# Design review: a minibinder for oxidized purine nucleoside triphosphate hydrolase

The target is oxidized purine nucleoside triphosphate hydrolase from Thermaceae.

Target sequence: MTLCAEVFVLDRPNGRMLLGRKKLGLGAGNYQGFGGKLEPGETLAQCAVRELWEESGLKAKEDNLWYMAHLIFLFPNKPQWSQDVHVFRLEHWEGEPQETEEMKPEWFDLKTLPLTQMWDDVQYWLPQALEGARPKLRFIYAADGRKVERIEGLE

Starting binder sequence: MTVEEQIEEKVNKYKDRLPKDPEAQRKLHKDIMEIAKEYRERGDEELRREALREGFKASMAVRIQ

Predicted complex (target, then binder):
């Protein structure tokens, strides 16, 4: 199972979240946070800030990351898609979002997040995480790999 | 040129504007991503990853503090 970090960028003074429209690979066409697989020898925080820079050009200190969620995704018909994801939120950064070959960053109002254009699991954890919960969940996707079939607690 | 030399060349290209010019920061990021892309297109994953590592380190060294 691939270990990953993901970052959600929050601009609280303006009530908005930066998401990336994924251009290539698994999940292309969806909006998501910025992230990817850990490199050998990286911590989760190191991975998070590196992937944020790679995918958006934004620079962040590891100390400005706040742990947000621990999510395991299982795809019974596509086990190679299964991931162990540690999610961070970020409220302080340097630079402006840049479109890359992999991602097109776009700002969204926190009150009208594009949940129907994100992975199906997001609706079940992101709103509560934004309110201060720190979900620890396992999502089992349906055979089509698009809809969540079952949700379990991680304990 | 080595990956480190390529990255240093890109940083030096903008040195009179870094770190405080947002356009220079954006252009440096784009130039680094282009180096990595060229290695990917050649199938050289090891050098692509090195370019991203060295480029990230160099970019963080010139961040606005």
């Amino acid at each position: 199972m691939t270990l990953c970090a993901e970052v959600f960028v929050l601009d609280r003074p303006n009530g908005r979240m930066l998401l990336g429209r994924k251009k290539l690979g698994l999940g292309a066409g969806n909006y998501q946070g910025f992230g990817g697989k850990l490199e050998p020898g990286e911590t989760l925080a190191q991975c998070a800030v590196r992937e944020l820079w790679e995918e958006s050009g934004l620079k962040a200190k590891e100390d400005n990351l706040w742990y947000m969620a621990h999510l395991i995704f299982l795809f019974p018909n596509k086990p190679q898609w299964s991931q162990d994801v540690h999610v961070f939120r970020l409220e302080h950064w340097e630079g402006e979002p840049q479109e890359t070959e992999e991602m097109k960053p776009e700002w969204f109002d926190l009150k009208t997040l594009p949940l129907t254009q994100m992975w199906d699991d997001v609706q079940y954890w992101l709103p509560q995480a934004l309110e201060g919960a720190r979900p620890k969940l396992r999502f089992i996707y349906a055979a089509d790999g698009r809809k969540v079939e079952r949700i379990e607690g991680l304990e | 040129m080595t990956v480190e030399e390529q990255i240093e060349e890109k940083v030096n290209k903008y040195k009179d504007r870094l770190p405080k010019d947002p356009e220079a920061q954006r252009k440096l990021h784009k130039d680094i991503m282009e180096i990595a892309k060229e290695y990917r297109e050649r199938g050289d994953e090891e050098l692509r990853r090195e370019a991203l590592r060295e480029g990230f380190k160099a970019s963080m060294a010139v961040r606005i503090q």

Every structure and effect on binding described here is computed, so each is a plausible guess that has not been measured.

## The end of helix 3

Step 1 makes the binder mutation Ile64His, at a residue that forms a backbone hydrogen bond with the target's Glu94. Predicted affinity increases, and His64 is carried forward. The histidine also hydrogen bonds to Glu94, and a salt bridge appears elsewhere, between binder Arg48 and target Glu102. A polar side chain probably suits this acidic loop residue better than a hydrocarbon does.

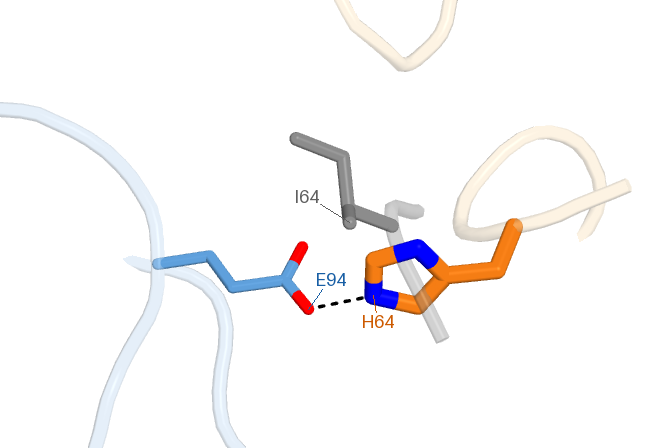
Ile64His beside target Glu94, with the old side chain in gray, the new one in orange and the target's residues in blue. Only one of the repeated predictions is pictured each time, with dashes for its possible hydrogen bonds; the text follows the consensus of the predictions, so the two can differ.

Step 2 tries Ser59Leu, replacing a serine that rests against target Trp53 and makes a backbone hydrogen bond with target Lys59. The mutation is computed to be strongly unfavorable. The binder can no longer be placed reliably on the target, so there are no new contacts to inspect. A branched side chain may be too bulky here.

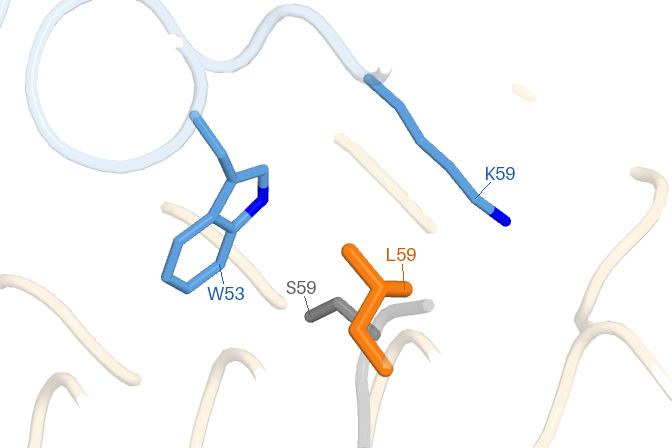
Ser59Leu with target Trp53 and Lys59.

Step 3 changes the same serine, with the same contacts, through Ser59Met. Predicted affinity decreases, and Ser59 stays. Methionine touches the target's Trp53 and Lys59, but the backbone hydrogen bond is gone, as is the contact of binder Arg63 with target Glu94. A flexible chain seems easier to accommodate than leucine, though still less suitable than the small serine.

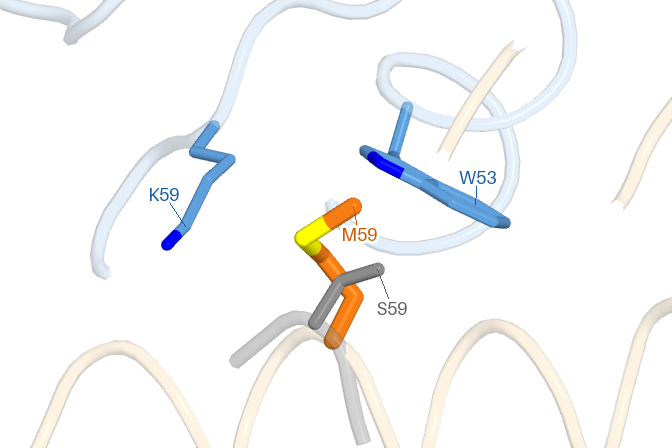
Ser59Met with target Trp53 and Lys59.

## Helix 2 near target Gln98, and positions along helix 3

Step 4 introduces Arg26Ala in helix 2, where the arginine lies against target Gln98. Predicted affinity increases greatly, and Ala26 joins His64 in the best design so far. Alanine still touches Gln98, and binder His29 gains a hydrogen bond to the backbone of target Glu54. Meanwhile binder Arg48 loses its salt bridge, and binder Arg63 leaves the target's Lys59 and Glu94. Removing a long side chain may let helix 2 settle more closely, although the contacts alone do not explain so large a gain.

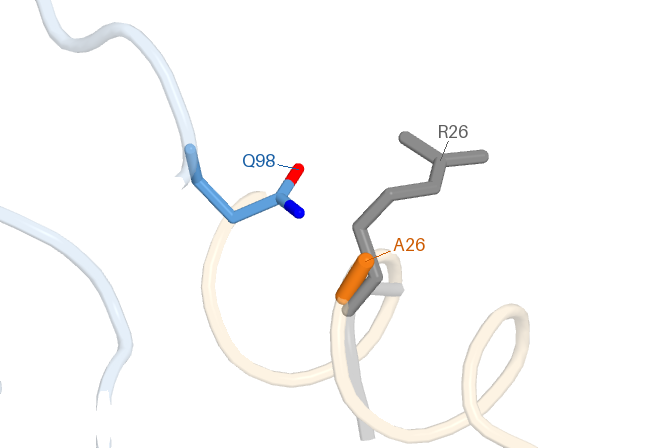
Arg26Ala next to target Gln98.

Step 5 pairs Gln25Lys in helix 2 with Val62Arg in helix 3. Both original residues only graze the target's Lys59. Together the mutations are computed to be highly unfavorable, and neither is kept. Lys25 forms a salt bridge with target Glu94 but also sits near the positive Lys59, while Arg62 hardly reaches Glu94. Repulsion may outweigh the new attraction, though the cost cannot be assigned to either mutation.

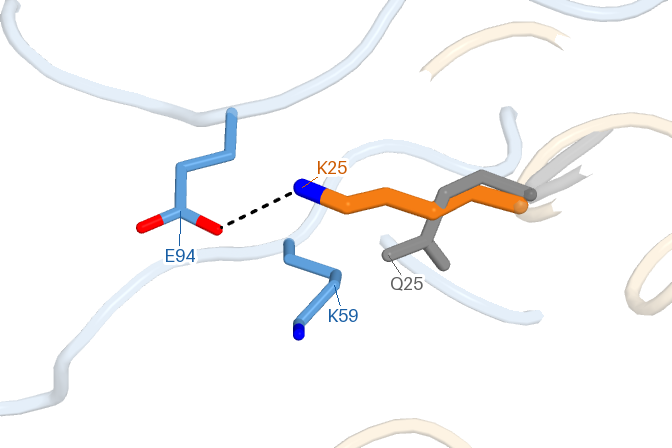
Gln25Lys with target Lys59 and Glu94.

Step 6 combines Ala26Gln with Phe56Ile. The alanine touches target Gln98, and the phenylalanine, on helix 3, covers the target's helical residues Val49, Arg50 and Trp53. Predicted affinity decreases sharply, so both are discarded. No dependable bound arrangement emerges. Losing the broad aromatic surface is a plausible cause, but so is restoring bulk at binder position 26.

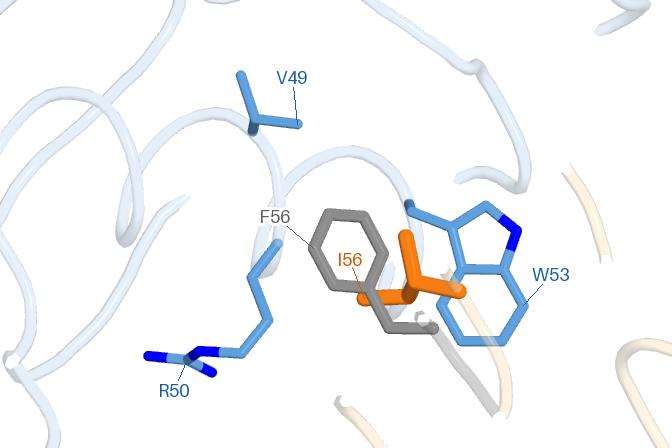
Phe56Ile with target Val49, Arg50 and Trp53.

Step 7 applies Gln25Ala and Ala26Leu, at residues that respectively brush target Lys59 and contact target Gln98. The pair is computed to be very unfavorable and is dropped. Ala25 has no lasting contact, while Leu26 still meets Gln98. Binder Arg63 gains a salt bridge with target Glu94, but binder His29 loses its bond to the backbone of target Glu54, and binder Lys37 loses its salt bridge with target Glu101. This fits the idea that a large residue at position 26 shifts helix 2, though Gln25Ala may contribute.

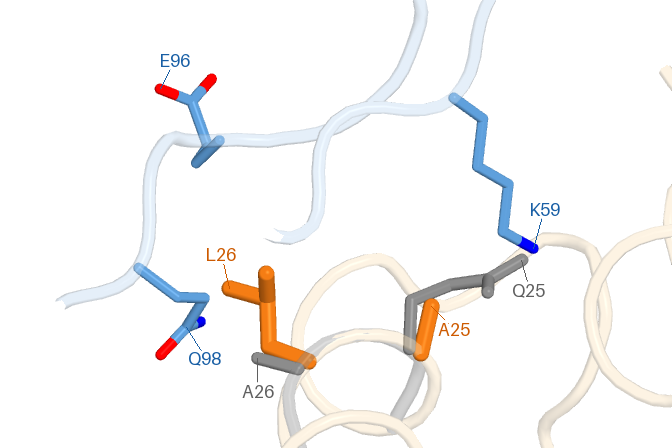
Ala26Leu and Gln25Ala with target Lys59, Glu96 and Gln98.

## Contacts with target Glu101, Trp53 and Lys59

Step 8 tests Arg40Ile on helix 2, where the arginine forms a salt bridge with target Glu101. A large decrease in predicted affinity follows, and Arg40 is retained. Isoleucine makes no stable contact with the target. Binder Arg63 now pairs with target Glu94 but also lies against the like-charged target Lys59. The likeliest cost is the loss of arginine's interaction with Glu101.

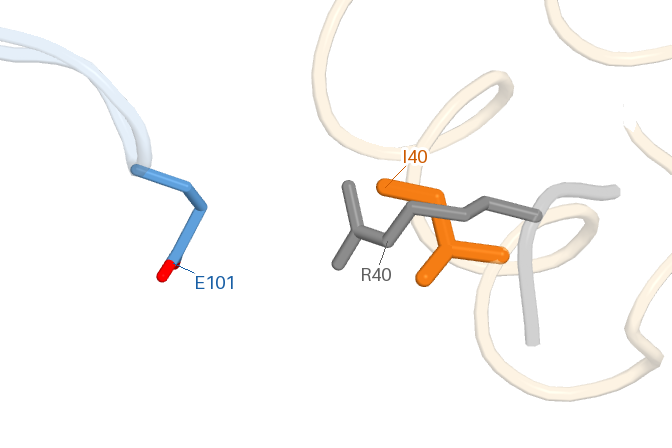
Arg40Ile opposite target Glu101.

Step 9 makes His29Ala. This helix 2 histidine lies against the target's Trp53 and Gly57 and hydrogen bonds to the backbone of its Trp53 and Glu54. Predicted affinity decreases steeply, and the mutation is set aside. The binder's position on the target becomes uncertain. Alanine presumably leaves a gap, since a methyl group supplies neither the ring's surface nor its hydrogen bonds.

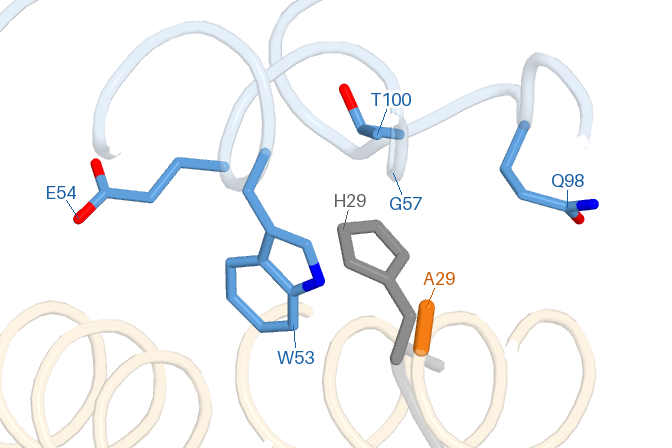
His29Ala with target Trp53, Glu54, Gly57, Gln98 and Thr100.

Step 10 replaces the same histidine through His29Phe and adds Arg63Ala, at a helix 3 residue with no consistent target contact in the best design so far. The combination is computed to be favorable, and both mutations are carried forward with Ala26 and His64.

Phe29 gives up the hydrogen bonds but keeps touching the target's Trp53 and Gly57, and extends to its Gln98 and Thr100. Ala63 now contacts target Lys59. Elsewhere, binder Gln25 gains a hydrogen bond to Lys59 and binder His64 meets target Lys61, while binder Ala26 leaves Gln98 and binder Ser59 loses its backbone hydrogen bond. Broader aromatic packing may help, as may removing a positive charge near the target's lysines. This step cannot separate the two.

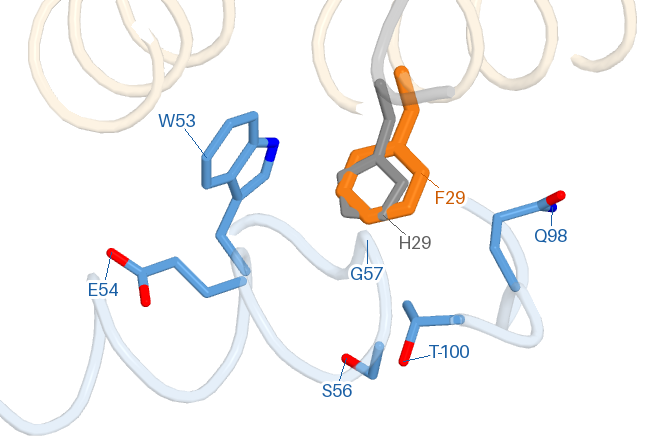
His29Phe among target Trp53, Glu54, Ser56, Gly57, Gln98 and Thr100.

Step 11 brings Ser59Leu together with Met60Leu. The serine contacts target Trp53, and the methionine leans on target Lys59. Predicted affinity decreases greatly, and both original residues stay. Leu59 touches Trp53 and Lys59, but Leu60 has no persistent partner. The binder's Gln25, Ala63 and His64 lose their contacts with the target's lysines, although its Phe29 gains one with target Glu54. Bulk at binder position 59 again seems disruptive, and losing methionine's reach may add to the cost.

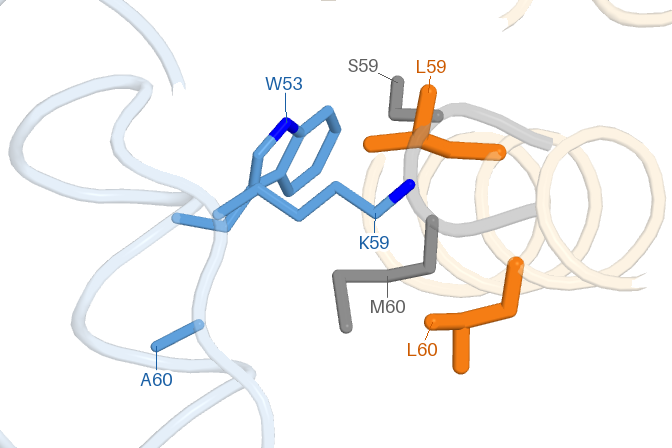
Ser59Leu and Met60Leu with target Trp53, Lys59 and Ala60.

## Binder positions facing the target's helix and its Gln98–Glu101 loop

Step 12 tries Arg40Phe, putting an aromatic ring in place of the arginine paired with target Glu101. It is computed to be strongly unfavorable and is not kept. Phenylalanine finds no steady hold on the target, which suggests that size cannot stand in for the charged group.

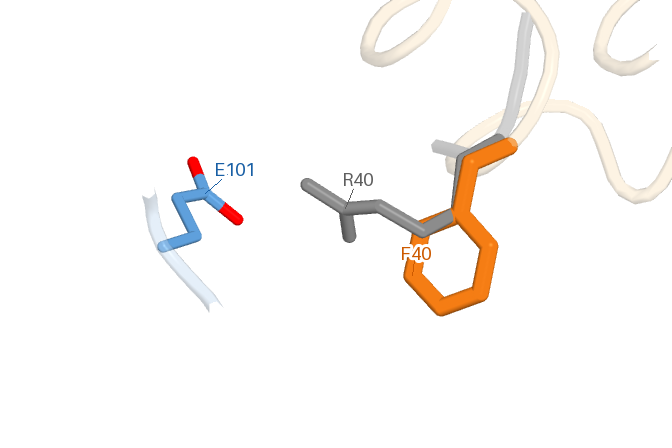
Arg40Phe opposite target Glu101.

Step 13 exchanges that same salt-bridging arginine for a small polar residue, with Arg40Thr. Predicted affinity decreases by a wide margin, leaving the best design so far unchanged. Threonine makes no sustained contact. Its hydroxyl can donate a hydrogen bond, but the side chain is probably too short to reach target Glu101.

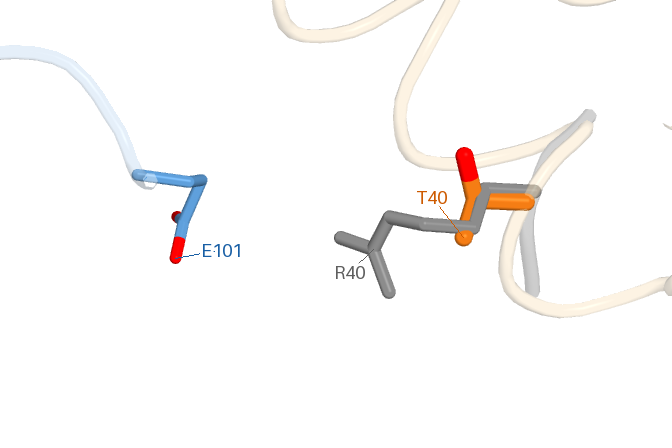
Arg40Thr opposite target Glu101.

Step 14 makes Phe29Trp, enlarging the ring that sits against the target's Trp53, Gly57, Gln98 and Thr100. The mutation is computed to be highly unfavorable, so Phe29 remains. Tryptophan keeps all those partners and adds a hydrogen bond to the backbone of Trp53, so the contacts do not explain the result. The larger ring may strain the fit.

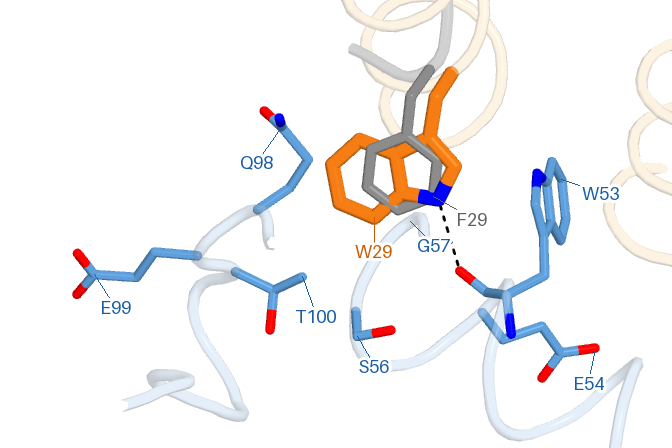
Phe29Trp among target Trp53, Glu54, Ser56, Gly57, Gln98, Glu99 and Thr100.

Step 15 combines Arg40Lys with Gly55Ala. The arginine pairs with target Glu101, and the glycine, on helix 3, just skims target Trp53. There is a large decrease in predicted affinity, and neither mutation is adopted. Lys40 preserves the salt bridge, Ala55 rests against Trp53, and binder Ser59 gains a hydrogen bond to Trp53, so the contacts show no obvious loss. Lysine may lack the geometry of arginine's broad guanidinium group, or the added methyl may crowd Trp53.

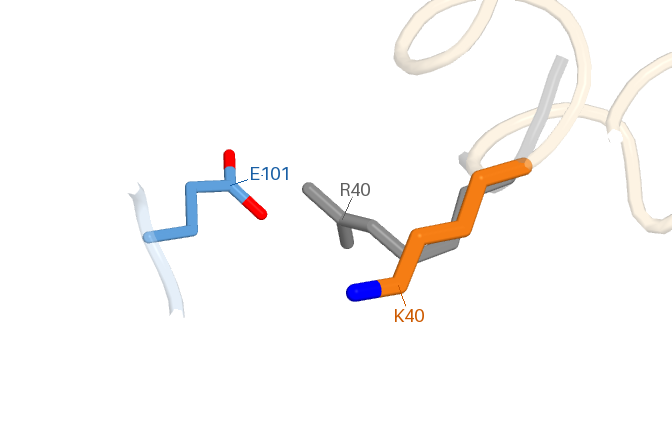
Arg40Lys opposite target Glu101.

Step 16 introduces Phe29Glu, replacing the ring that contacts the target's Trp53, Gly57, Gln98 and Thr100. Predicted affinity decreases sharply, and the mutation is rejected. The prediction gives no trustworthy placement of the binder. Glutamate removes the aromatic surface and would probably bury a negative charge near backbone carbonyls and target Glu54.

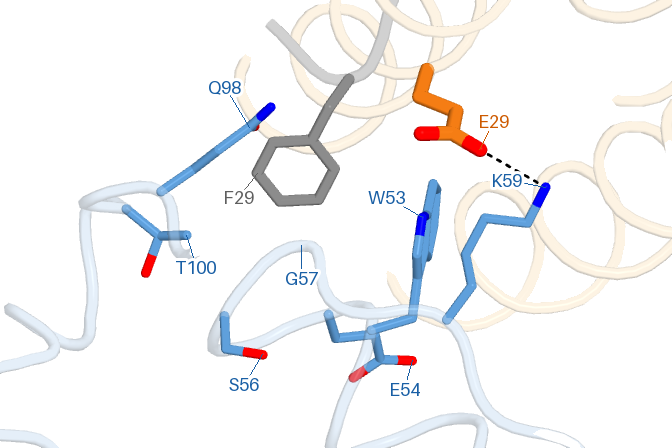
Phe29Glu among target Trp53, Glu54, Ser56, Gly57, Lys59, Gln98 and Thr100.

## The whole interface

The best design overall comes from step 10 and carries Arg26Ala, His29Phe, Arg63Ala and Ile64His. Its predicted affinity is much higher than that of the starting binder, and its interface is modelled with confidence.

Final binder sequence: MTVEEQIEEKVNKYKDRLPKDPEAQAKLFKDIMEIAKEYRERGDEELRREALREGFKASMAVAHQ

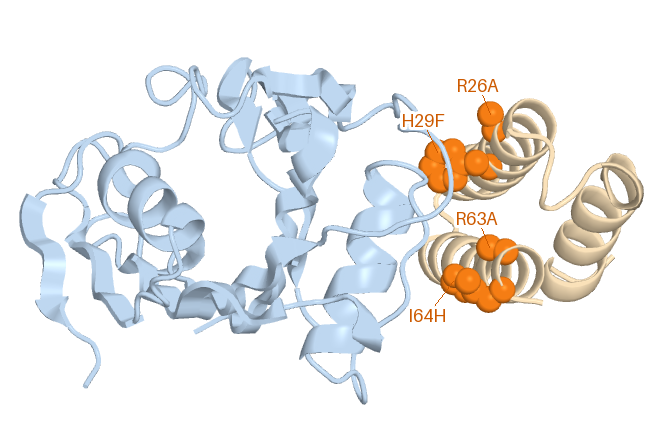
The final complex, with the target in pale blue, the binder in pale orange and the side chains that differ from the start as orange spheres.

The predictions favor a binder that surrounds the target's Trp53 with mostly hydrophobic side chains. Here these are Phe29, Ile32 and Met33 from helix 2, with Phe56 and the small Ser59 from helix 3. Binder position 29 appears to need a medium-sized ring, phenylalanine or histidine, as alanine, tryptophan and glutamate are all computed to be strongly unfavorable. Position 59 favors serine over leucine or methionine. Phe56 is worth retaining, although it is changed only alongside another mutation, and Ile32 and Met33 are untested.

Opposite the target's Glu101, the predictions favor arginine at binder position 40, with binder Lys37 also forming a salt bridge. Every uncharged replacement tried at position 40 greatly lowers predicted affinity, and lysine, tried only with Gly55Ala, cannot be assumed to be equivalent.

At the edges, the predictions favor a small residue at binder position 26 and histidine over isoleucine at position 64. Near the target's Lys59 and Lys61, the preferred design uses the largely neutral Gln25, Met60, Ala63 and His64. Added positive charge there seems best avoided, though that evidence comes only from paired mutations.